Client: What surface of the target does this minibinder cover?

Consultant: It covers a set of strands, a helical stretch rich in arginine and aromatic side chains, and the neighbouring loops of a DUF2750 domain-containing protein from Thermomonosporaceae.

Client: Here is the target sequence: MTDLPQVHPTRRVRTPTGEIIQVDVGMADLVQALWAKGYTTLMCCQDAGEAIRGGATRIPPERWERYAAFYDGFAWLTMPVADMQRLVALTADLAEGNGWAPNIRIRPTGPTEFASLHFPARQIDEVIRRLDV

And here is the 83-residue starting binder: MRKKRKVYIKVTPLGENVYQFEGEVIEDGKVRWLTVILDKEEKEIIFILYVNGKETRETYPSTLTIDEAYSLFLKLFEKIIKQ

Predicted starting complex, target first:
Amino acid sequence: MTDLPQVHPTRRVRTPTGEIIQVDVGMADLVQALWAKGYTTLMCCQDAGEAIRGGATRIPPERWERYAAFYDGFAWLTMPVADMQRLVALTADLAEGNGWAPNIRIRPTGPTEFASLHFPARQIDEVIRRLDV
Amino acid sequence: MRKKRKVYIKVTPLGENVYQFEGEVIEDGKVRWLTVILDKEEKEIIFILYVNGKETRETYPSTLTIDEAYSLFLKLFEKIIKQ
């Protein structure tokens, strides 16, 4: 079993299907707000740069510094492509000039297509407020 | 009663010209996985394989495109699934 270190503190949250999971404390309110609005999420992280530098990754250690720099200060999450398209549309004004980068790559085959997004961790609360409208 | 194999694939950017392709298989409580990193800035491709509790890594020069590297990843990961 590959045992990746835990880099961020987590708290327990209940998913829409009733499962209890551990979520980064900085992302817990956001993922719950997303679920309440009908979005599905798969994975999340409150700062993907800190996660990579802390070794919560399968990236070789000699590459951690350079690849983590891409994510420093950025929260990260994944969700189905359709949900991501909704989220990106809702938050377009927040994204301008702030380094948002959705990666919506459609697979040719497979039952579920997932997209990733990184966005400034400092904007997490603004995204939550946008979902509440 | 038949236990099912869980298979999952993820594509993650690590930079403007750097992509990580990950495939993971969970079967009978054991995990095996393949990670492929295409680094077009260093002109390299990295293969990291975890099977039978052992991790191996190989790095090669590469001029592959993102799509070519993904196709290679899928071909290799198909073999990992079939183990």

How do they fit together?

Consultant: The binder's first strand lies against target L42, M43, W76 and N103, while its acidic residues meet target R58, R63 and R66. Every structure and outcome here comes from computed predictions of the interface, not from measurement. Each mutant is compared with the parent sequence, meaning the best binder so far.

Client: What does P13->Q do in the binder's first strand?

Consultant: Predicted binding is weaker. Glutamine keeps proline's contact with target F70 and the backbone hydrogen bond to target Y71, but no longer rests against target N103. The compact ring may fit this spot better, and it stays.

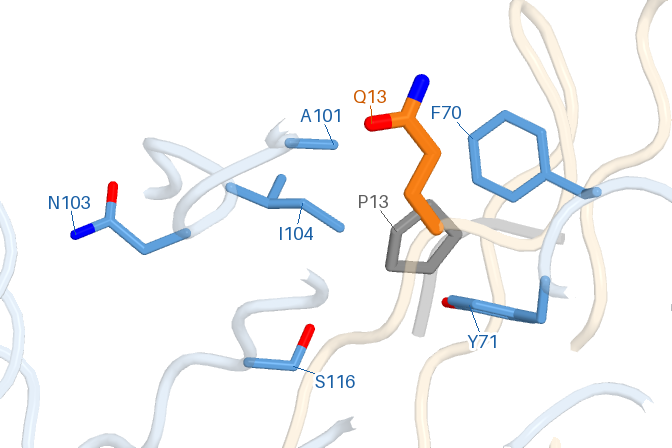
P13->Q is shown near target F70, Y71 and N103, with the old side chain gray, the new one orange and target residues blue. Dashes in these pictures mark polar contacts in a single prediction; the description keeps to bonds found in a majority of the models.

Client: And K10->I, on the same strand?

Consultant: The modelled interface improves, and this becomes the parent sequence. Lysine lies against target M43 and W76, whereas isoleucine meets target L42, M43 and T78, a largely nonpolar patch that plausibly suits it. Nearby, binder V7 reaches target P111 and binder I9 gains a backbone hydrogen bond with target T112.

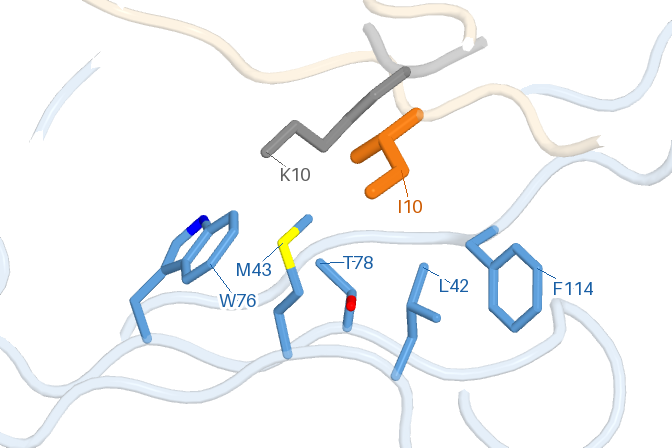
K10->I is shown with target L42, M43, W76 and T78.

Client: What about R57->H in the fifth strand?

Consultant: It is predicted to be neutral, so arginine stays. Histidine still touches target P60 but loses the salt bridge to target E62, suggesting that this charge pair contributes little.

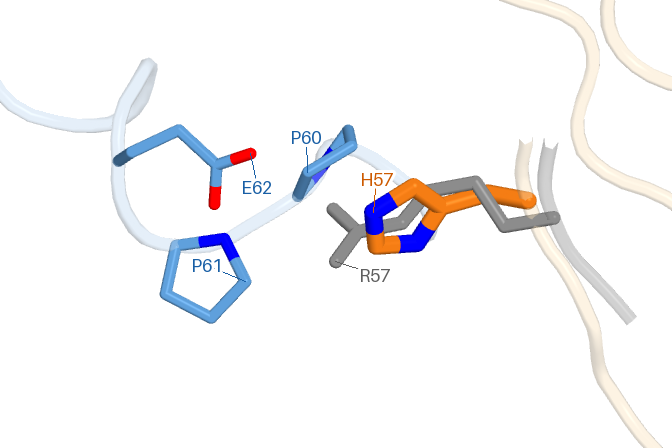
R57->H is shown beside target P60, P61 and E62.

Client: How does V11->A/V18->W/I48->F fare?

Consultant: Predicted binding is much weaker. Alanine retains the first strand's backbone hydrogen bonds to target N103 and S116, but gives up valine's contact with target R105. The larger rings at binder positions 18 and 48 still meet target Y67 and P60, respectively. Lost packing or added bulk could be responsible, and none of the swaps is kept.

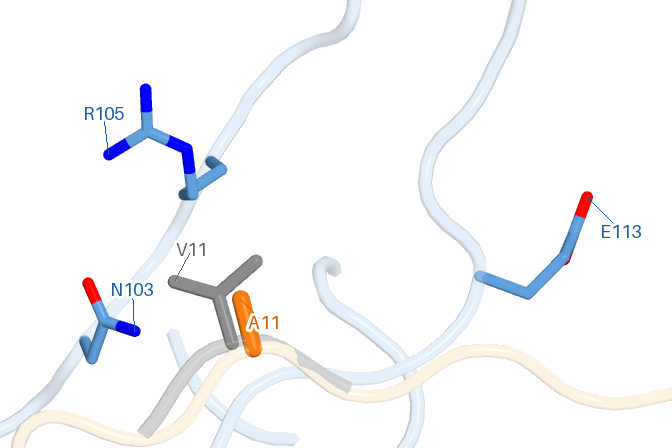
V11->A is shown with target N103, R105 and E113.

Client: What happens with I10->L?

Consultant: The modelled interface holds about level. Leucine keeps target T78 but trades target L42 and M43 for W76, F114 and S116, apparently an even exchange here. The parent sequence retains isoleucine.

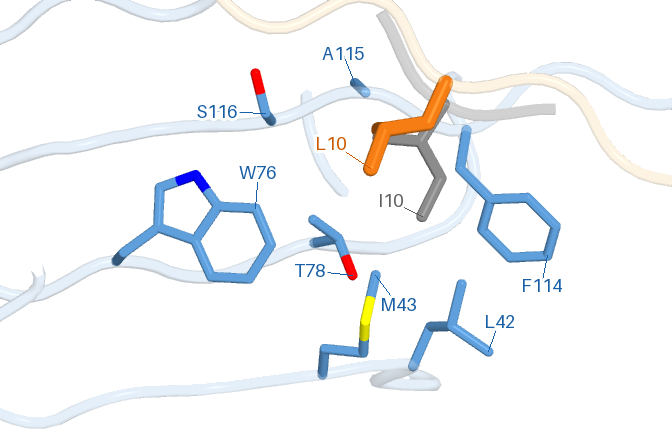
I10->L is shown among target L42, M43, W76, T78 and F114.

Client: And V18->A in the second strand?

Consultant: Predicted binding is essentially unchanged, and valine stays. Both side chains reach target Y67, so a small one seems sufficient.

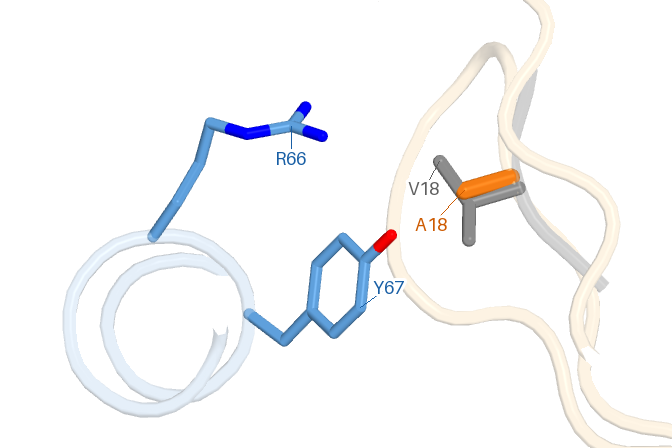
V18->A is shown next to target R66 and Y67.

Client: What comes of P13->E/W33->K/E41->G?

Consultant: This mutant is predicted to be strongly deleterious. Binder position 13 again loses target N103, lysine fails to replace tryptophan's packing against target R58, and glycine removes a loop salt bridge to target R66. Any of these losses could matter.

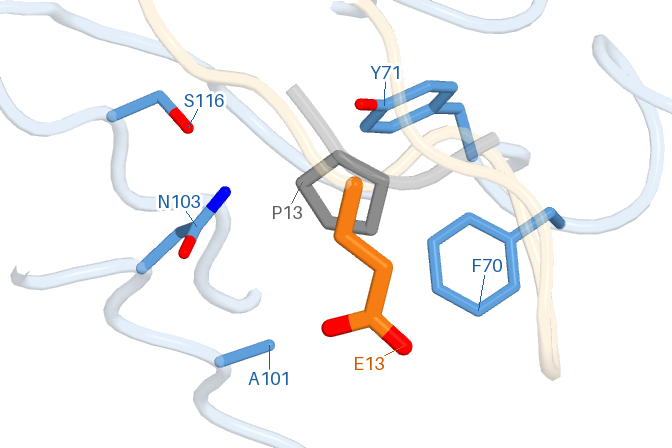
P13->E is shown near target F70, Y71 and N103.

Client: What about E44->W in the fourth strand?

Consultant: The swap is predicted to be neutral and is not adopted. The salt bridge to target R63 gives way to a glancing contact, while binder E42 settles against target R66. That bridge appears dispensable in this setting.

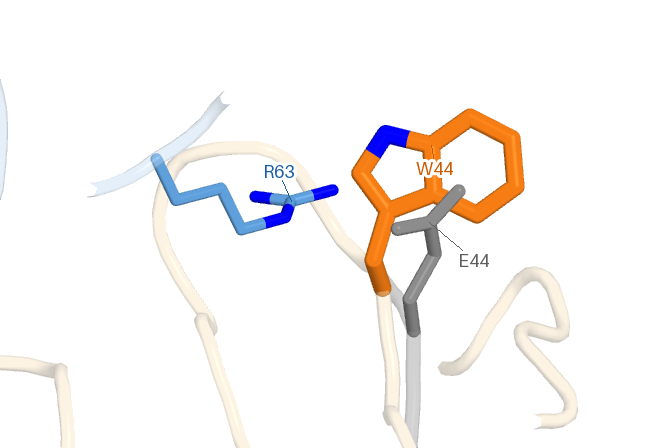
E44->W is shown beside target R63.

Client: And Q20->I/E22->D/I46->V?

Consultant: Predicted binding is stronger, and all three swaps enter the parent sequence. In the second strand, isoleucine sits against target I59, which glutamine only grazes. The shorter aspartate loses a salt bridge to target R58, and valine in the fourth strand draws back from target P60. Binder L14 also shifts from target I59 toward F70 and Y71. Better nonpolar packing may outweigh the losses, but no single swap can take the credit.

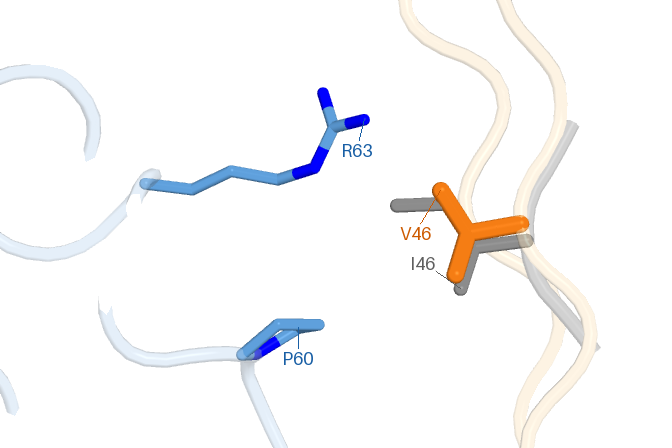
I46->V is shown with target P60 and R63.

Client: What does I10->L do in this parent sequence?

Consultant: The modelled interface deteriorates, so isoleucine stays. Leucine again leaves target L42 and M43 for W76 and F114, this time without reaching target S116. Binder F77 and I81 also lose target P111. The same swap can evidently have different effects as the rest of the binder changes.

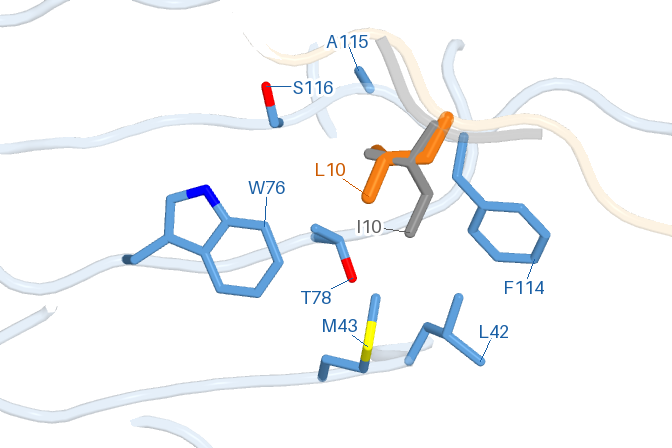
I10->L is shown with target L42, M43, W76, F114 and S116.

Client: How about E24->R in the second strand?

Consultant: It is predicted to be beneficial and is carried forward. Arginine gives up a salt bridge to target R58 and only brushes target M43, so its own contacts don't explain the result. The gain may be indirect: binder W33 now meets target T2 and L4, and binder I48 moves from target P60 to R58.

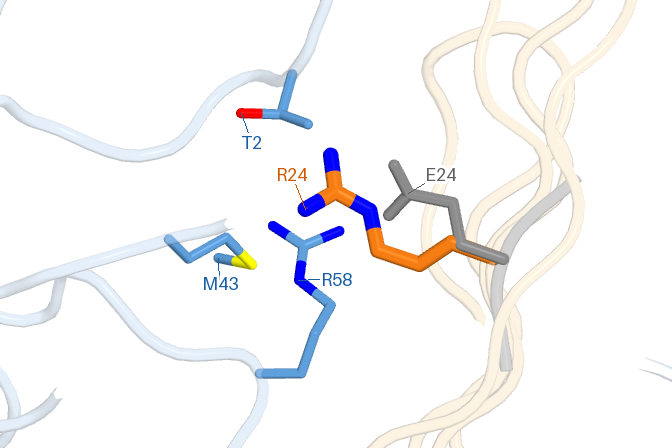
E24->R is shown near target T2, M43 and R58.

Client: What does E41->Y do in the loop?

Consultant: Predicted binding is far weaker. Tyrosine lies against target R66 but cannot reproduce glutamate's salt bridge, which suggests that the negative charge matters. Binder W33 also loses target T2 and L4.

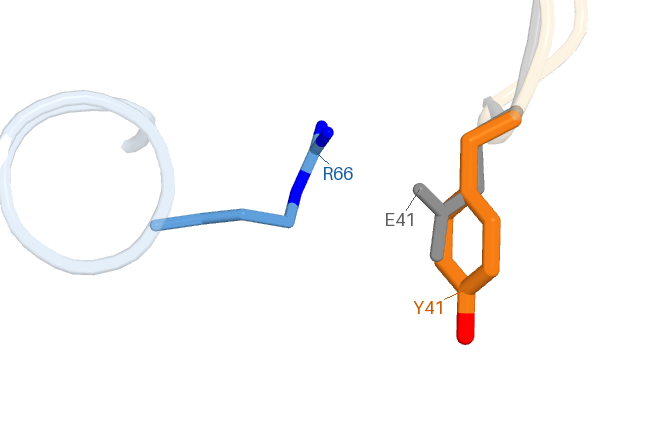
E41->Y is shown beside target R66.

Client: And V31->A/I48->L/E55->K?

Consultant: The modelled interface deteriorates sharply. Alanine loses only faint contacts with target M1 and T2, and leucine keeps the packing against target R58. Lysine removes the fifth strand's salt bridge to that arginine, making the charge reversal a plausible cause, though it is not isolated.

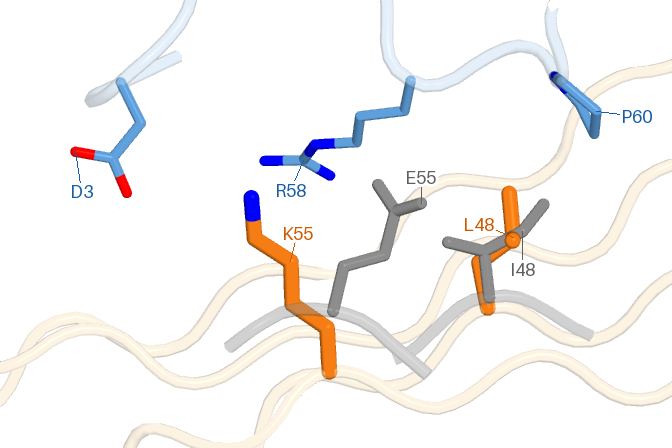
I48->L/E55->K is shown with target D3, R58 and P60.

Client: What about E44->R?

Consultant: This swap is predicted to be highly deleterious. The salt bridge to target R63 disappears, as does the one between binder D39 and target R66. Tryptophan gives up the first bridge harmlessly in an earlier parent sequence, so the likelier problem is bringing positive charge near these arginines.

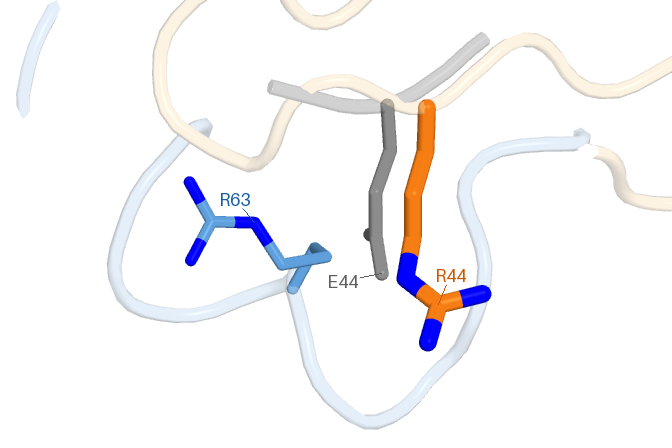
E44->R is shown with target R63.

Client: How does E42->Q/E55->N/I81->T fare?

Consultant: Predicted binding is much weaker. The amides at binder positions 42 and 55 replace salt bridges to target R66 and R58 with hydrogen bonds, and threonine in the helix loses a light touch on target P111. Neutral partners may be poor substitutes for acids here, although the effects cannot be separated.

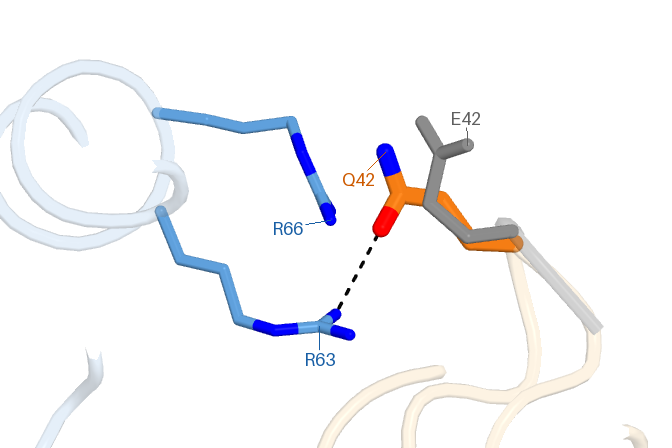
E42->Q is shown near target R63 and R66.

Client: And I9->M/Y50->D/Y70->W?

Consultant: The modelled interface deteriorates greatly. Methionine trades target P111 and E113 for T109 and loses the backbone hydrogen bond with target T112. Aspartate gives up tyrosine's packing against target T2, D3 and R58. In the helix, tryptophan exchanges a hydrogen bond to target E113 for contact with target I106. The damage could come from any of these sites.

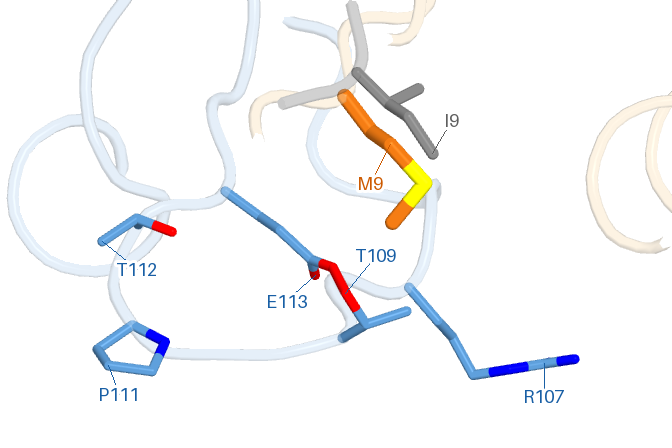
I9->M is shown with target T109, P111, T112 and E113.

Client: What does I9->N do alone?

Consultant: Predicted binding is far weaker. Asparagine keeps the backbone pairing with target T112, but loses that with target F114 and the packing against target P111 and E113. Isoleucine's branched, nonpolar side chain probably helps hold the strand against this loop.

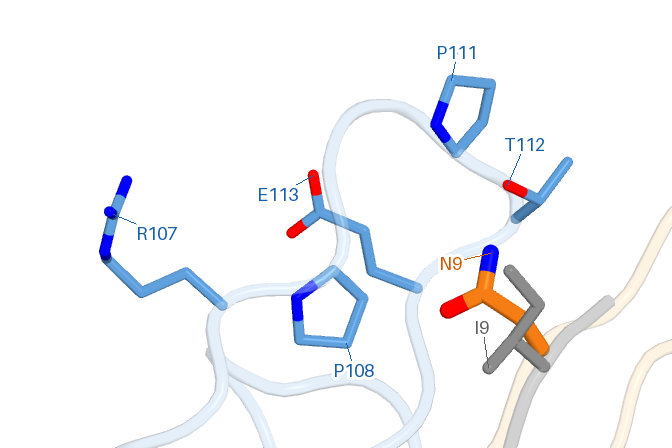
I9->N is shown near target P111, T112 and E113.

Client: What about E41->R/Y70->T/F77->M?

Consultant: The mutant is predicted to be strongly deleterious. Arginine puts a like charge beside target R66 in place of a salt bridge. The helix swaps remove the hydrogen bond to target E113 and the ring contact with target P111. Repulsion and lost contacts may both contribute.

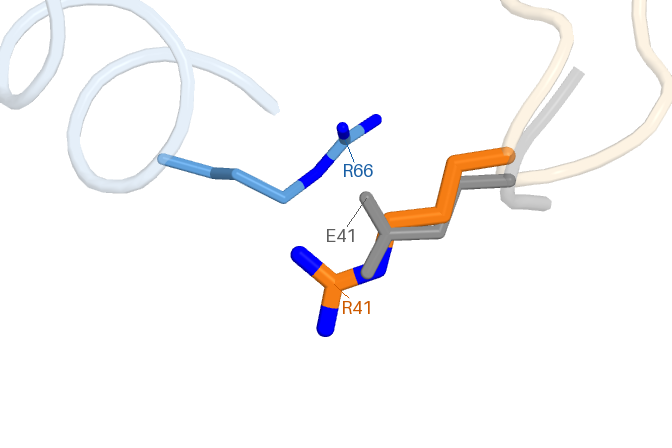
E41->R is shown beside target R66.

Client: And E78->R in the helix?

Consultant: The modelled interface deteriorates markedly. Neither side chain makes a lasting contact with the target. Binder Y50 loses its hydrogen bond to the backbone of target D3, but the contacts don't account for so large an effect.

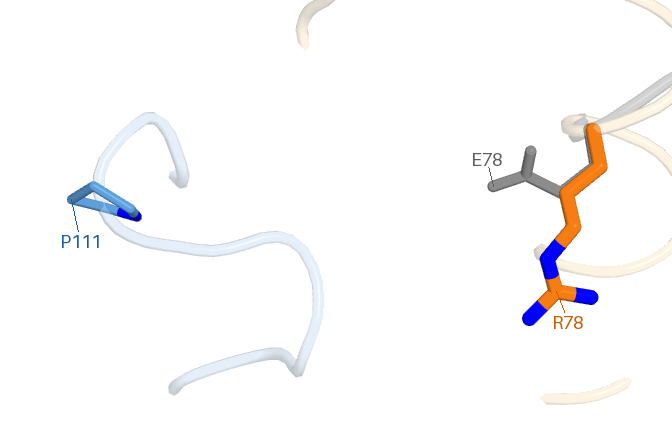
E78->R is shown with target P111.

Client: Which design comes out best overall?

Consultant: The one carrying K10->I/Q20->I/E22->D/E24->R/I46->V, whose predicted binding is much stronger than the starting binder's and whose interface is modelled with confidence.

Its sequence is: MRKKRKVYIIVTPLGENVYIFDGRVIEDGKVRWLTVILDKEEKEIVFILYVNGKETRETYPSTLTIDEAYSLFLKLFEKIIKQ

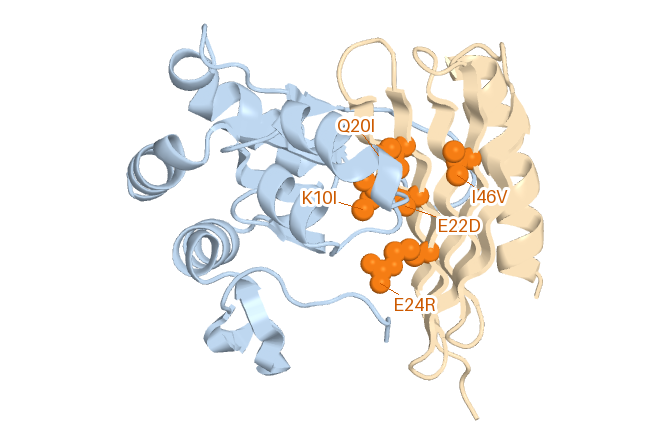
The final complex is shown with the target pale blue, the binder pale orange and side chains that differ from the start as orange spheres.

Client: So what does this target want from a binder?

Consultant: The predictions favor a first strand that pairs with the backbone of target T112 and F114, with branched, nonpolar side chains at binder positions 9 and 10 and proline at 13. Binder L14, I20 and I37 supply nonpolar cover for the patch around target I59 and Y67. Aromatic binder residues W33 and Y50 meet target R58 and the start of the target chain, though their swaps occur only in combinations.

They also favor acids facing the target's arginines, most clearly binder E41 opposite target R66, with less direct support for binder E42 and E55. Not every salt bridge is needed: those from binder positions 22, 24, 44 and 57 can be given up, and position 24 does better with arginine. The swaps to avoid are asparagine at binder position 9, loss of the acid at 41, and arginine at 44 or 78.